# A nanobody against a helical face of an Hpt domain

The surface this nanobody covers is made of helices, on an Hpt domain-containing protein from Rhodobacterales. One stretch is rich in aspartate and glutamate, with hydrophobic side chains lying among them. Beside it is a patch built from phenylalanine, glycine, serine and asparagine.

Target sequence: MINWNKADELREDIGVDDFGEIVEVFLQEVEEELATLTDKPVAELPASMHFLKGSALNLGFEDFAEKCRQGERAANQIEISALLSCYNASKKQFLEKYQLD

Starting nanobody: EVQLVESGGGVVQPGGSLRLSCAASGFGFRILIEYWYRQAAGIERELIARISINGILEYVDSVKGRFTISRDNSENTMYLQMNSLRAEDTGLYYCAKLIYRRPDGGFKKIWGQGTLVTVSS

This is the structural model for those sequences.
Amino acid sequence: MINWNKADELREDIGVDDFGEIVEVFLQEVEEELATLTDKPVAELPASMHFLKGSALNLGFEDFAEKCRQGERAANQIEISALLSCYNASKKQFLEKYQLD
Amino acid sequence: EVQLVESGGGVVQPGGSLRLSCAASGFGFRILIEYWYRQAAGIERELIARISINGILEYVDSVKGRFTISRDNSENTMYLQMNSLRAEDTGLYYCAKLIYRRPDGGFKKIWGQGTLVTVSS
Repeated sequence: MINWNKADELREDIGVDDFGEIVEVFLQEVEEELATLTDKPVAELPASMHFLKGSALNLGFEDFAEKCRQGERAANQIEISALLSCYNASKKQFLEKYQLD
Repeated sequence: EVQLVESGGGVVQPGGSLRLSCAASGFGFRILIEYWYRQAAGIERELIARISINGILEYVDSVKGRFTISRDNSENTMYLQMNSLRAEDTGLYYCAKLIYRRPDGGFKKIWGQGTLVTVSS
């Protein structure tokens, strides 16, 4: 579900002392975008999926990123509830790992 | 793409002052954390000042009370006011910023080219 090597690379690149603050920004930005999906026309969803995919890959949320990649390529097939469930599971594991919950 | 440009370096006598600037250009990004580093000959690049996400200013002990990091209201340009300069402050000064690019969701630490500060009699 999570690529911990990628997550640790990000933590090292930003700095351990900055990591918690950056994770908060990441989670806020992703959750704000996720909250808009039900109100968007299908034509706008690929840009949202592209953004969500890039954000997911930075933290190593590979399962979530793969769902976003699929939604970017086939926006009419996006299942938003499945996307949210995958994100929330990934978020829970991530916060527990780094003791940010 | 986002680029950082430093300016304000130069030659100054001990006890003098300089103000360094770091301007970010581009669009579609949010600046999260801002940094000043310096590198003297034979020494690894060291962080000397930063502005956290919450606006908290942090300095290493060697510059506390002499250097002030700040940013303008647009948050696209940050500054390092350097007072009471000493010979050991001589070196290359680099700005860096941790940015978030909204269109592709990427975090990236970007660096300026460096500006030289020489403190000599």

All the structures and binding effects here are computed, not measured. Numbering runs sequentially along each chain, without an antibody scheme, and every mutation is in the binder.

At the start, binder Arg30, Arg50 and Arg102 form salt bridges with the acidic stretch. Binder Leu32, Ile33, Ile53, Leu98 and Phe107 gather around target Ile22, while CDR3 extends to target Phe51, Ser55 and Asn58.

## Step 1

The predicted verdict on p.Arg50Trp, p.Tyr100Trp, p.Asp104Asn and p.Phe107Leu together is essentially unchanged binding. In CDR2, Trp50 replaces the salt bridge to target Asp18 with a hydrogen bond. In CDR3, Leu107 gives up target Ile22 and Phe26, while Trp100 picks up Phe26 and Asn104 meets target His50. Gains and losses may cancel, and we keep the starting design.

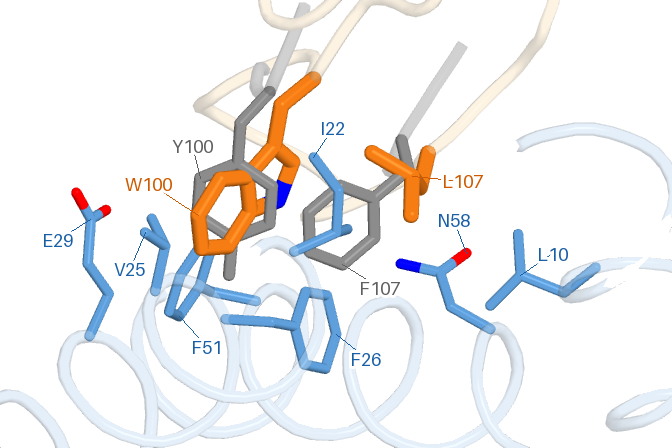
Mutations p.Phe107Leu and p.Tyr100Trp, with old side chains gray, new ones orange, and target residues including Ile22, Phe26 and Phe51 blue. Only one of the repeated predictions is pictured each time, with dashes for its possible hydrogen bonds; only those that persist from model to model count as bonds in the text.

## Step 2

Predicted affinity after p.Gly105Pro stays about level with the start. This CDR3 glycine hydrogen-bonds through its backbone to target Ser55. Proline, which has no amide hydrogen, instead rests against target Phe51 and Ser55 and makes a backbone bond to Asn58. The exchange looks even and is not carried forward.

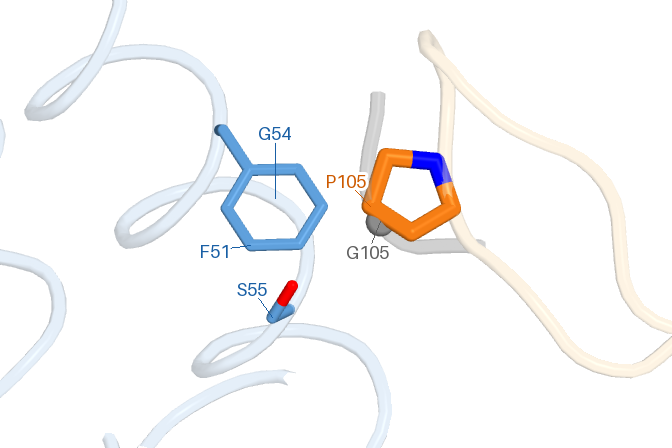
Mutation p.Gly105Pro beside target Phe51, Gly54 and Ser55.

## Step 3

One would expect the p.Leu98Ile variant to bind far more tightly than the start. Either isomer at this CDR3 position touches target Ile14 and Ile22, so the local contacts do not explain the gain. Binder Arg50 adds a salt bridge to target Glu21, perhaps because the β-branched isoleucine subtly reseats the nanobody. This becomes the best design so far.

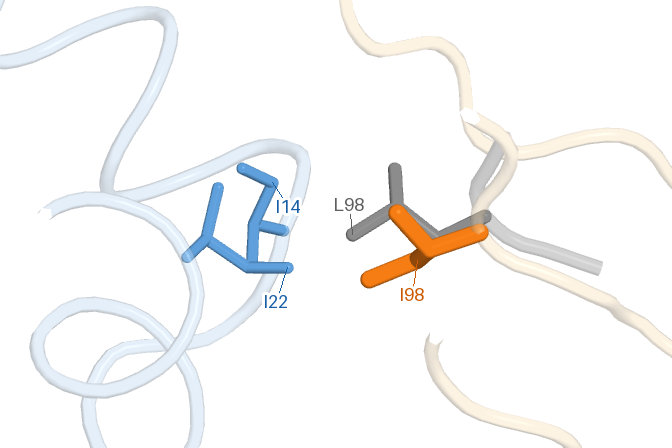
Mutation p.Leu98Ile with target Ile14 and Ile22.

## Step 4

The computed effect on affinity of p.Asn54Tyr, p.Arg102Glu, p.Gly106Ser and p.Lys108Asp is beneficial. In CDR2, Tyr54 hydrogen-bonds to target Glu24, where asparagine only grazed Glu21. In CDR3, Ser106 settles against target Asn58, Asp104 gains a backbone bond to target Ser55, and position 108 still has no lasting contact. Glu102 forfeits the salt bridges to target Glu29 and Glu33, so the net gain may hide a cost. All four are carried forward.

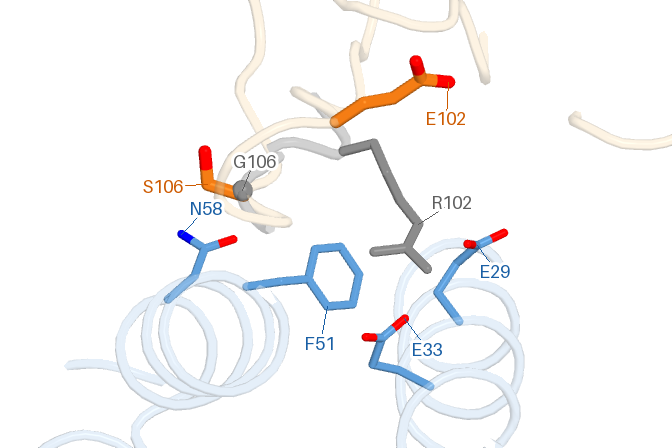
Mutations p.Arg102Glu and p.Gly106Ser with target Glu29, Glu33, Phe51 and Asn58.

## Step 5

For p.Ile53Arg, p.Asp104Glu, p.Gly105Ala and p.Phe107Ala, the modelled verdict is reduced binding relative to the step 4 design. Arg53 in CDR2 gains a salt bridge to target Glu24, and Ala105 lies against target Phe51 and Ser55. But where Phe107 spans target Ile22, Val25, Phe26 and Leu59, alanine reaches only Phe26. That loss plausibly outweighs the additions.

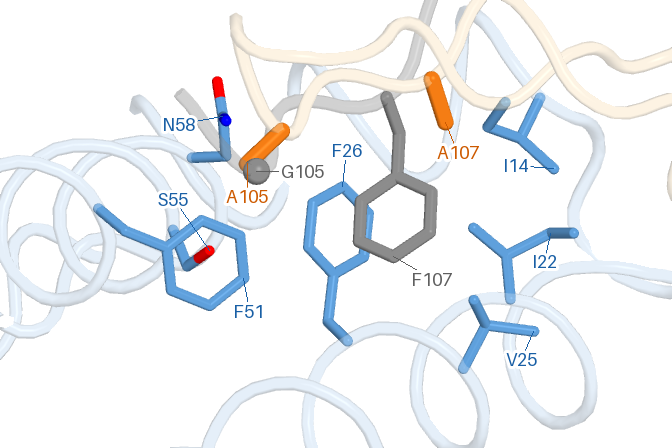
Mutations p.Phe107Ala and p.Gly105Ala near target Ile22, Phe26, Phe51 and Ser55.

## Step 6

Against the best design so far, predicted affinity falls steeply with p.Tyr54Pro, p.Ile98Val, p.Tyr100Asn and p.Phe107Val. Every side chain shrinks. Pro54 loses the bond to target Glu24, Val98 scarcely reaches target Ile14 and Ile22, Asn100 leaves target Glu29 and Phe51, and Val107 shifts toward target Leu10 and Ile14. The blame cannot be divided among them.

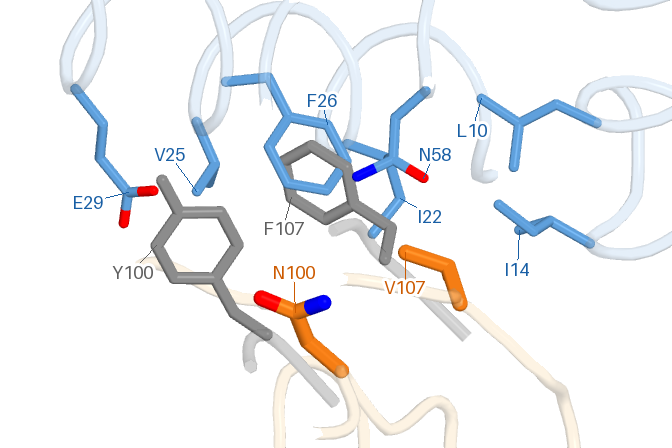
Mutations p.Phe107Val and p.Tyr100Asn among target Leu10, Ile14, Phe26 and Glu29.

## Step 7

A variant carrying p.Tyr54Arg, p.Asp104Tyr, p.Gly105Asn and p.Phe107Trp is expected to bind far more weakly. Arg54 lets go of target Glu24, and Tyr104 loses the backbone bond to target Ser55, although Asn105 still bonds to that serine. Trp107 trades target Ile22, Val25 and Leu59 for Leu10 and Ile14, suggesting that the larger ring sits differently.

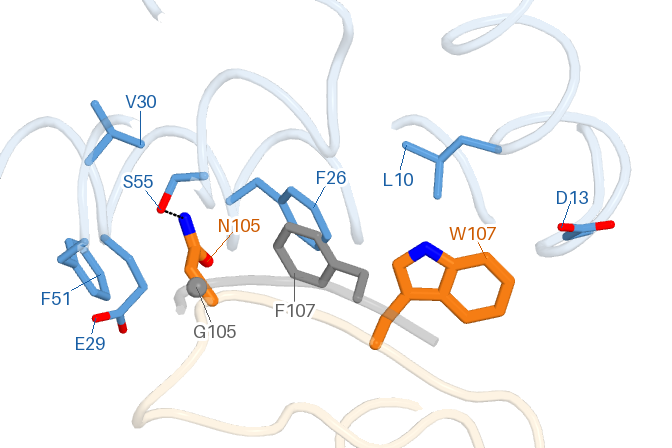
Mutations p.Phe107Trp and p.Gly105Asn with target Leu10, Phe26, Phe51 and Ser55.

## Step 8

On its own, p.Phe107Ala has a strongly detrimental effect on predicted affinity. Of the ring's hydrophobic partners only target Phe26 remains, and binder Asp104 and Gly105 both lose their bonds to target Ser55. In this version of CDR3, the ring seems both to cover nonpolar surface and to steady the loop.

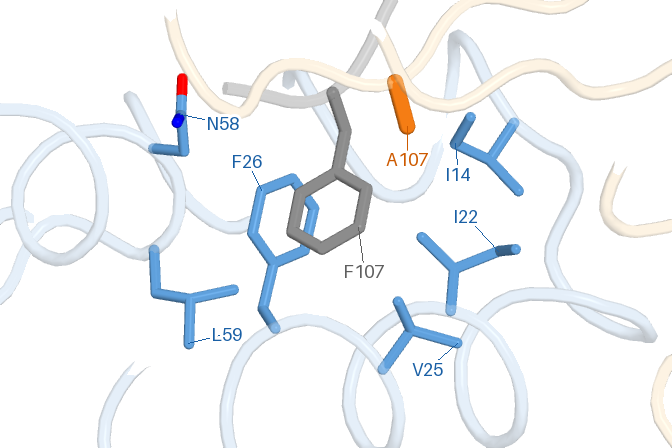
Mutation p.Phe107Ala amid target Ile22, Val25, Phe26 and Leu59.

## Step 9

The computed verdict on p.Pro103Glu, p.Asp104Glu, p.Phe107Val and p.Lys109Leu, all in CDR3, is greatly reduced binding. Val107 keeps target Ile22 and Phe26 but misses Val25, Asn58 and Leu59, and Glu104 loses the backbone bond to target Ser55. Positions 103 and 109 make little contact before or after. Extra negative charge may also be unwelcome near so acidic a surface.

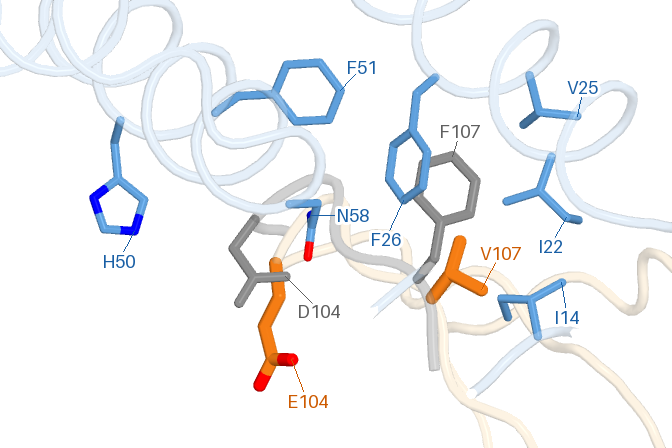
Mutations p.Phe107Val and p.Asp104Glu alongside target Ile22, Phe26, His50 and Asn58.

## Step 10

Modelled affinity drops sharply following p.Ile33Arg, p.Glu102Asp, p.Gly105Arg and p.Phe107Trp. In CDR1, Arg33 turns simple packing against target Asp18 and Glu21 into salt bridges, but binder Arg50 loses its own bridge to that glutamate. Asp102 has no stable partner, Arg105 gives up the bond to target Ser55, and Trp107 again moves toward target Leu10 and Ile14. The new charge pairs apparently do not compensate.

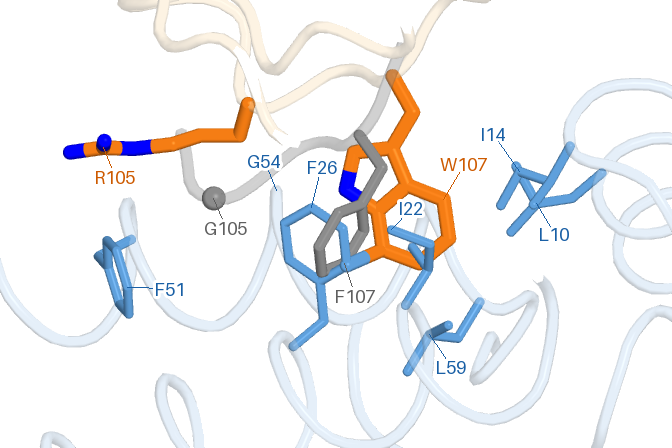
Mutations p.Phe107Trp and p.Gly105Arg with target Leu10, Ile14, Phe51 and Gly54.

## Step 11

One would expect p.Asp104Arg to leave binding much weaker than in the best design so far. The backbone bond to target Ser55 disappears, and arginine merely brushes target Gly54. Binder Tyr100 also comes off target Glu29 and the CDR1 contacts rearrange, so the disturbance seems to spread well beyond the mutated residue.

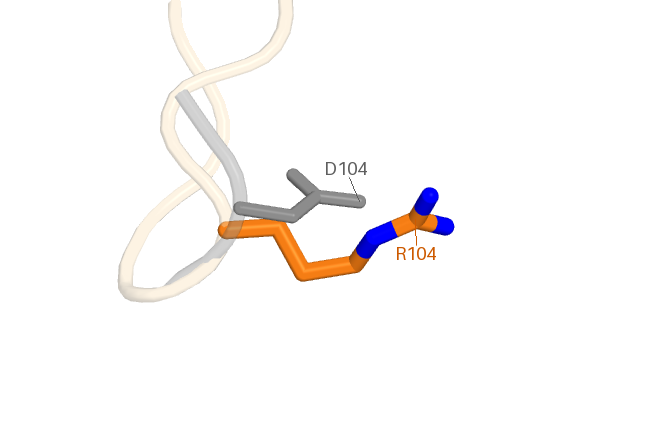
Mutation p.Asp104Arg, with the old binder laid onto the new pose and no target residue near enough to draw.

## Step 12

The predicted effect of p.Tyr54Arg on affinity is detrimental. The hydrogen bond to target Glu24 becomes a salt bridge, yet neighbouring binder Ile53 loses its backbone bond to target Glu21, and binder Ser106 leaves target Asn58. The stiffer tyrosine may seat CDR2 better than a flexible arginine does.

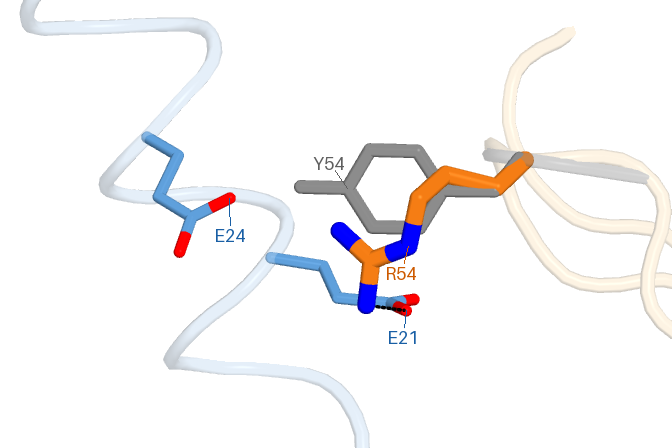
Mutation p.Tyr54Arg next to target Glu21 and Glu24.

## Step 13

With p.Ile33His, p.Ile53Met, p.Tyr100Arg and p.Phe107Trp, the verdict is a large predicted loss of binding. His33 gains a hydrogen bond to target Glu21, and Arg100 a salt bridge to target Glu29. However, Met53 loses the backbone bond to target Glu21, Trp107 misses target Val25 and Leu59, and binder Tyr54 and Asp104 lose their hydrogen bonds. New polar contacts again come at the expense of existing ones.

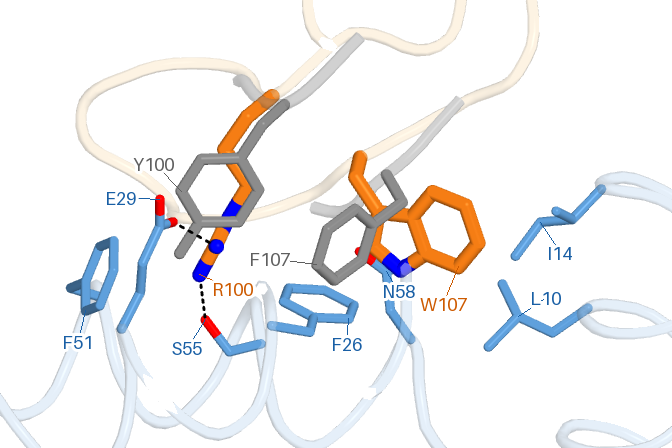
Mutations p.Phe107Trp and p.Tyr100Arg near target Phe26, Glu29, Phe51 and Ser55.

## Step 14

Computed affinity decreases greatly after p.Tyr100Thr. Tyrosine lies against target Glu29 and Phe51, whereas threonine holds no consistent contact, and binder Gly105 loses its bond to target Ser55. Threonine is probably too short to span the gap.

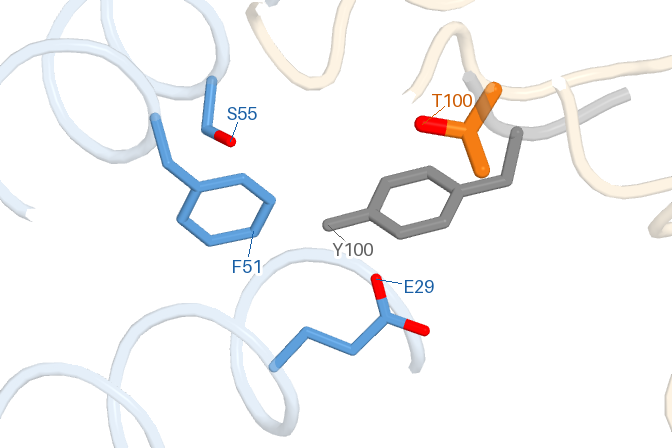
Mutation p.Tyr100Thr with target Glu29, Phe51 and Ser55.

## Step 15

The p.Phe107Leu variant is expected to bind far more weakly than the step 4 design. Leucine keeps the backbone bond to target Asn58 but loses Ile22, Val25, Phe26 and Leu59, so hydrophobicity alone seems insufficient. The same mutation is tolerated within the step 1 group, possibly because Trp100 covers target Phe26 there.

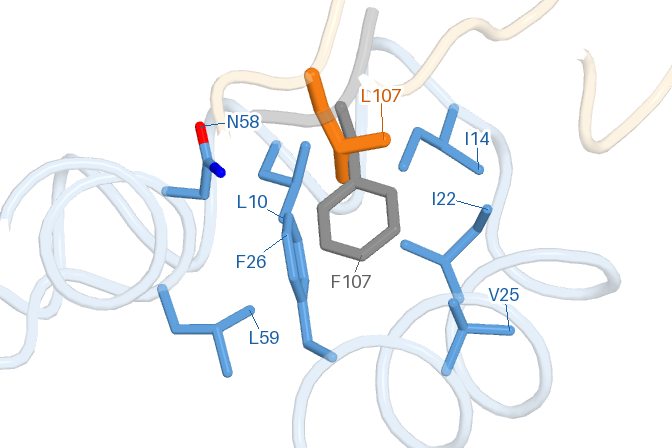
Mutation p.Phe107Leu among target Ile22, Val25, Phe26, Asn58 and Leu59.

## Step 16

The modelled effect of p.Tyr100Met on affinity is beneficial. Methionine gives up target Phe51 but, unlike threonine, still reaches Glu29, and binder Leu32 gains contact with target Ile22. A long, pliable chain may fit comfortably here, though the contacts do not really explain its advantage over tyrosine. This is now the best design so far.

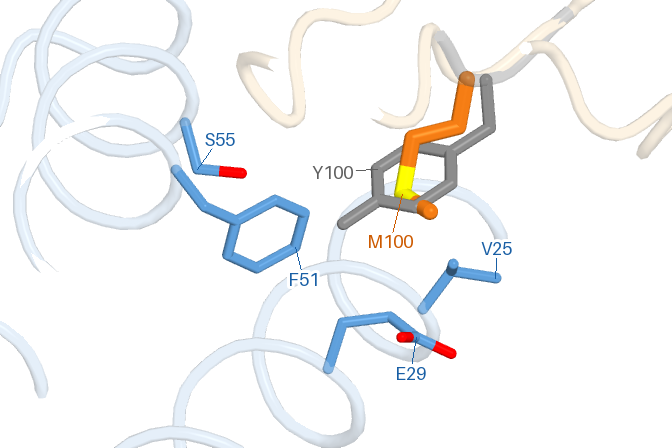
Mutation p.Tyr100Met beside target Val25, Glu29, Phe51 and Ser55.

## Step 17

The predicted verdict on p.Gly105Pro in this background is greatly reduced binding. As in step 2, proline exchanges the bond to target Ser55 for one to Asn58 and touches Phe51. This time binder Asp104 also loses target Ser55, and binder Ser106 loses target Asn58. Both contacts date from step 4, so this loop may have more to lose from being stiffened.

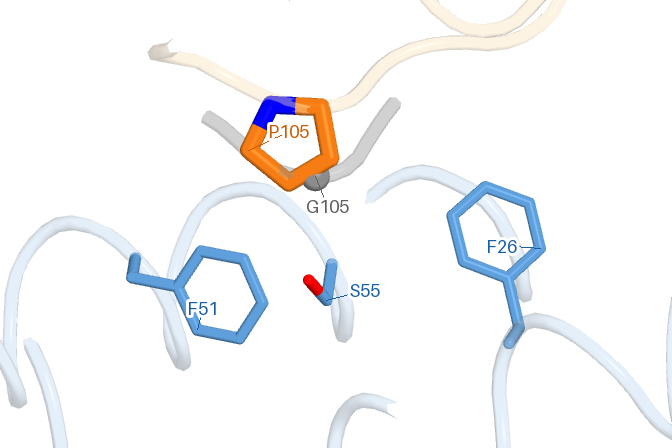
Mutation p.Gly105Pro with target Phe26, Phe51 and Ser55.

## Step 18

Relative to the step 16 design, predicted affinity increases with p.Met100Tyr, p.Glu102Arg, p.Gly105Pro and p.Phe107Ala. Arg102 restores the salt bridges to target Glu29 and Glu33. Pro105 lies across target Phe51, Gly54 and Ser55, and binder Asp104 switches its hydrogen bonding from target Ser55 to His50. Ala107 touches only target Phe26, but Tyr100 now covers target Val25 and Phe26 as well as Glu29.

Pro105 and Ala107 are each very costly alone, in steps 17 and 8. Perhaps the loop can settle differently once arginine anchors it and tyrosine takes over some of the vacated surface, although no variant isolates the cause. All four mutations are kept.

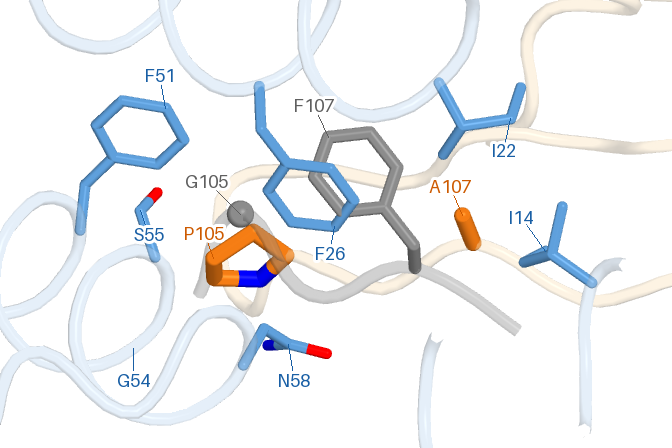
Mutations p.Phe107Ala and p.Gly105Pro near target Phe26, Phe51, Gly54, Ser55 and Asn58.

## Step 19

One would expect the p.Pro105Tyr variant to bind far more weakly than the best design so far. Tyrosine keeps proline's partners, target Phe51, Gly54, Ser55 and Asn58. The losses lie elsewhere: binder Arg102 parts from target Glu33 and Phe51, and binder Tyr100 from target Val25. The bulky ring may crowd the arginine, or the loop may miss proline's rigidity.

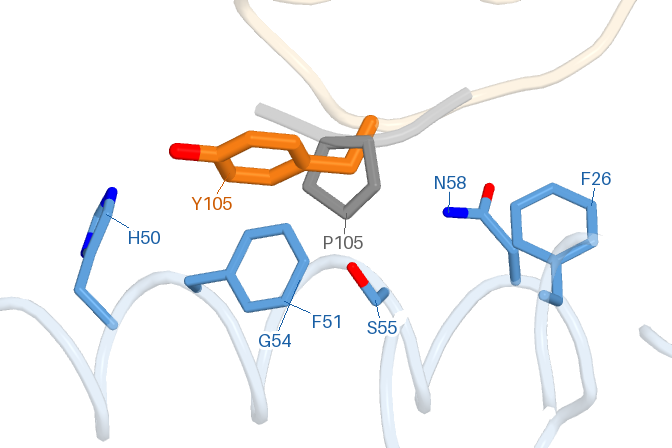
Mutation p.Pro105Tyr with target His50, Phe51, Gly54, Ser55 and Asn58.

## The resulting design

The best design overall comes from step 18, with a confidently modelled interface and far better predicted binding than the start. It carries p.Asn54Tyr, p.Leu98Ile, p.Gly105Pro, p.Gly106Ser, p.Phe107Ala and p.Lys108Asp.

Final sequence: EVQLVESGGGVVQPGGSLRLSCAASGFGFRILIEYWYRQAAGIERELIARISIYGILEYVDSVKGRFTISRDNSENTMYLQMNSLRAEDTGLYYCAKIIYRRPDPSADKIWGQGTLVTVSS

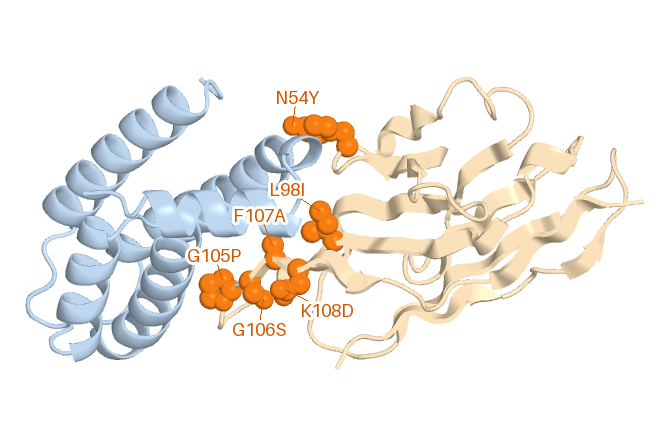
The whole final complex, with the target pale blue, the binder pale orange, and side chains that differ from the start as orange spheres.

## What this target wants

The predictions favor hydrophobic cover over target Ile14, Ile22, Val25 and Phe26, edged by partners for the acids. Binder Leu32, Ile33, Ile53, Ile98 and Tyr100 supply that cover, with isoleucine at 98 giving the clearest single gain. Binder Arg30, Arg50 and Arg102 make the salt bridges, while Tyr35 and Tyr54 hydrogen-bond to target Asp18 and Glu24. Binder position 100 does best with a long, uncharged side chain such as methionine or tyrosine.

In CDR3, the predictions favor particular combinations. With binder Glu102 and Gly105, position 107 prefers phenylalanine. With Tyr100, Arg102 and Pro105, alanine serves. Both arrangements retain Asp104.

They disfavor a short side chain at binder position 100, arginine at 54 or 104, tyrosine at 105, and shrinking Phe107 in isolation. Tryptophan at 107 also fares poorly, though it is only tried in groups. Acidic as this target is, an added salt bridge does not improve predicted binding in the variants where it displaces existing packing and backbone hydrogen bonds at CDR2 or comes with a poorly seated CDR3.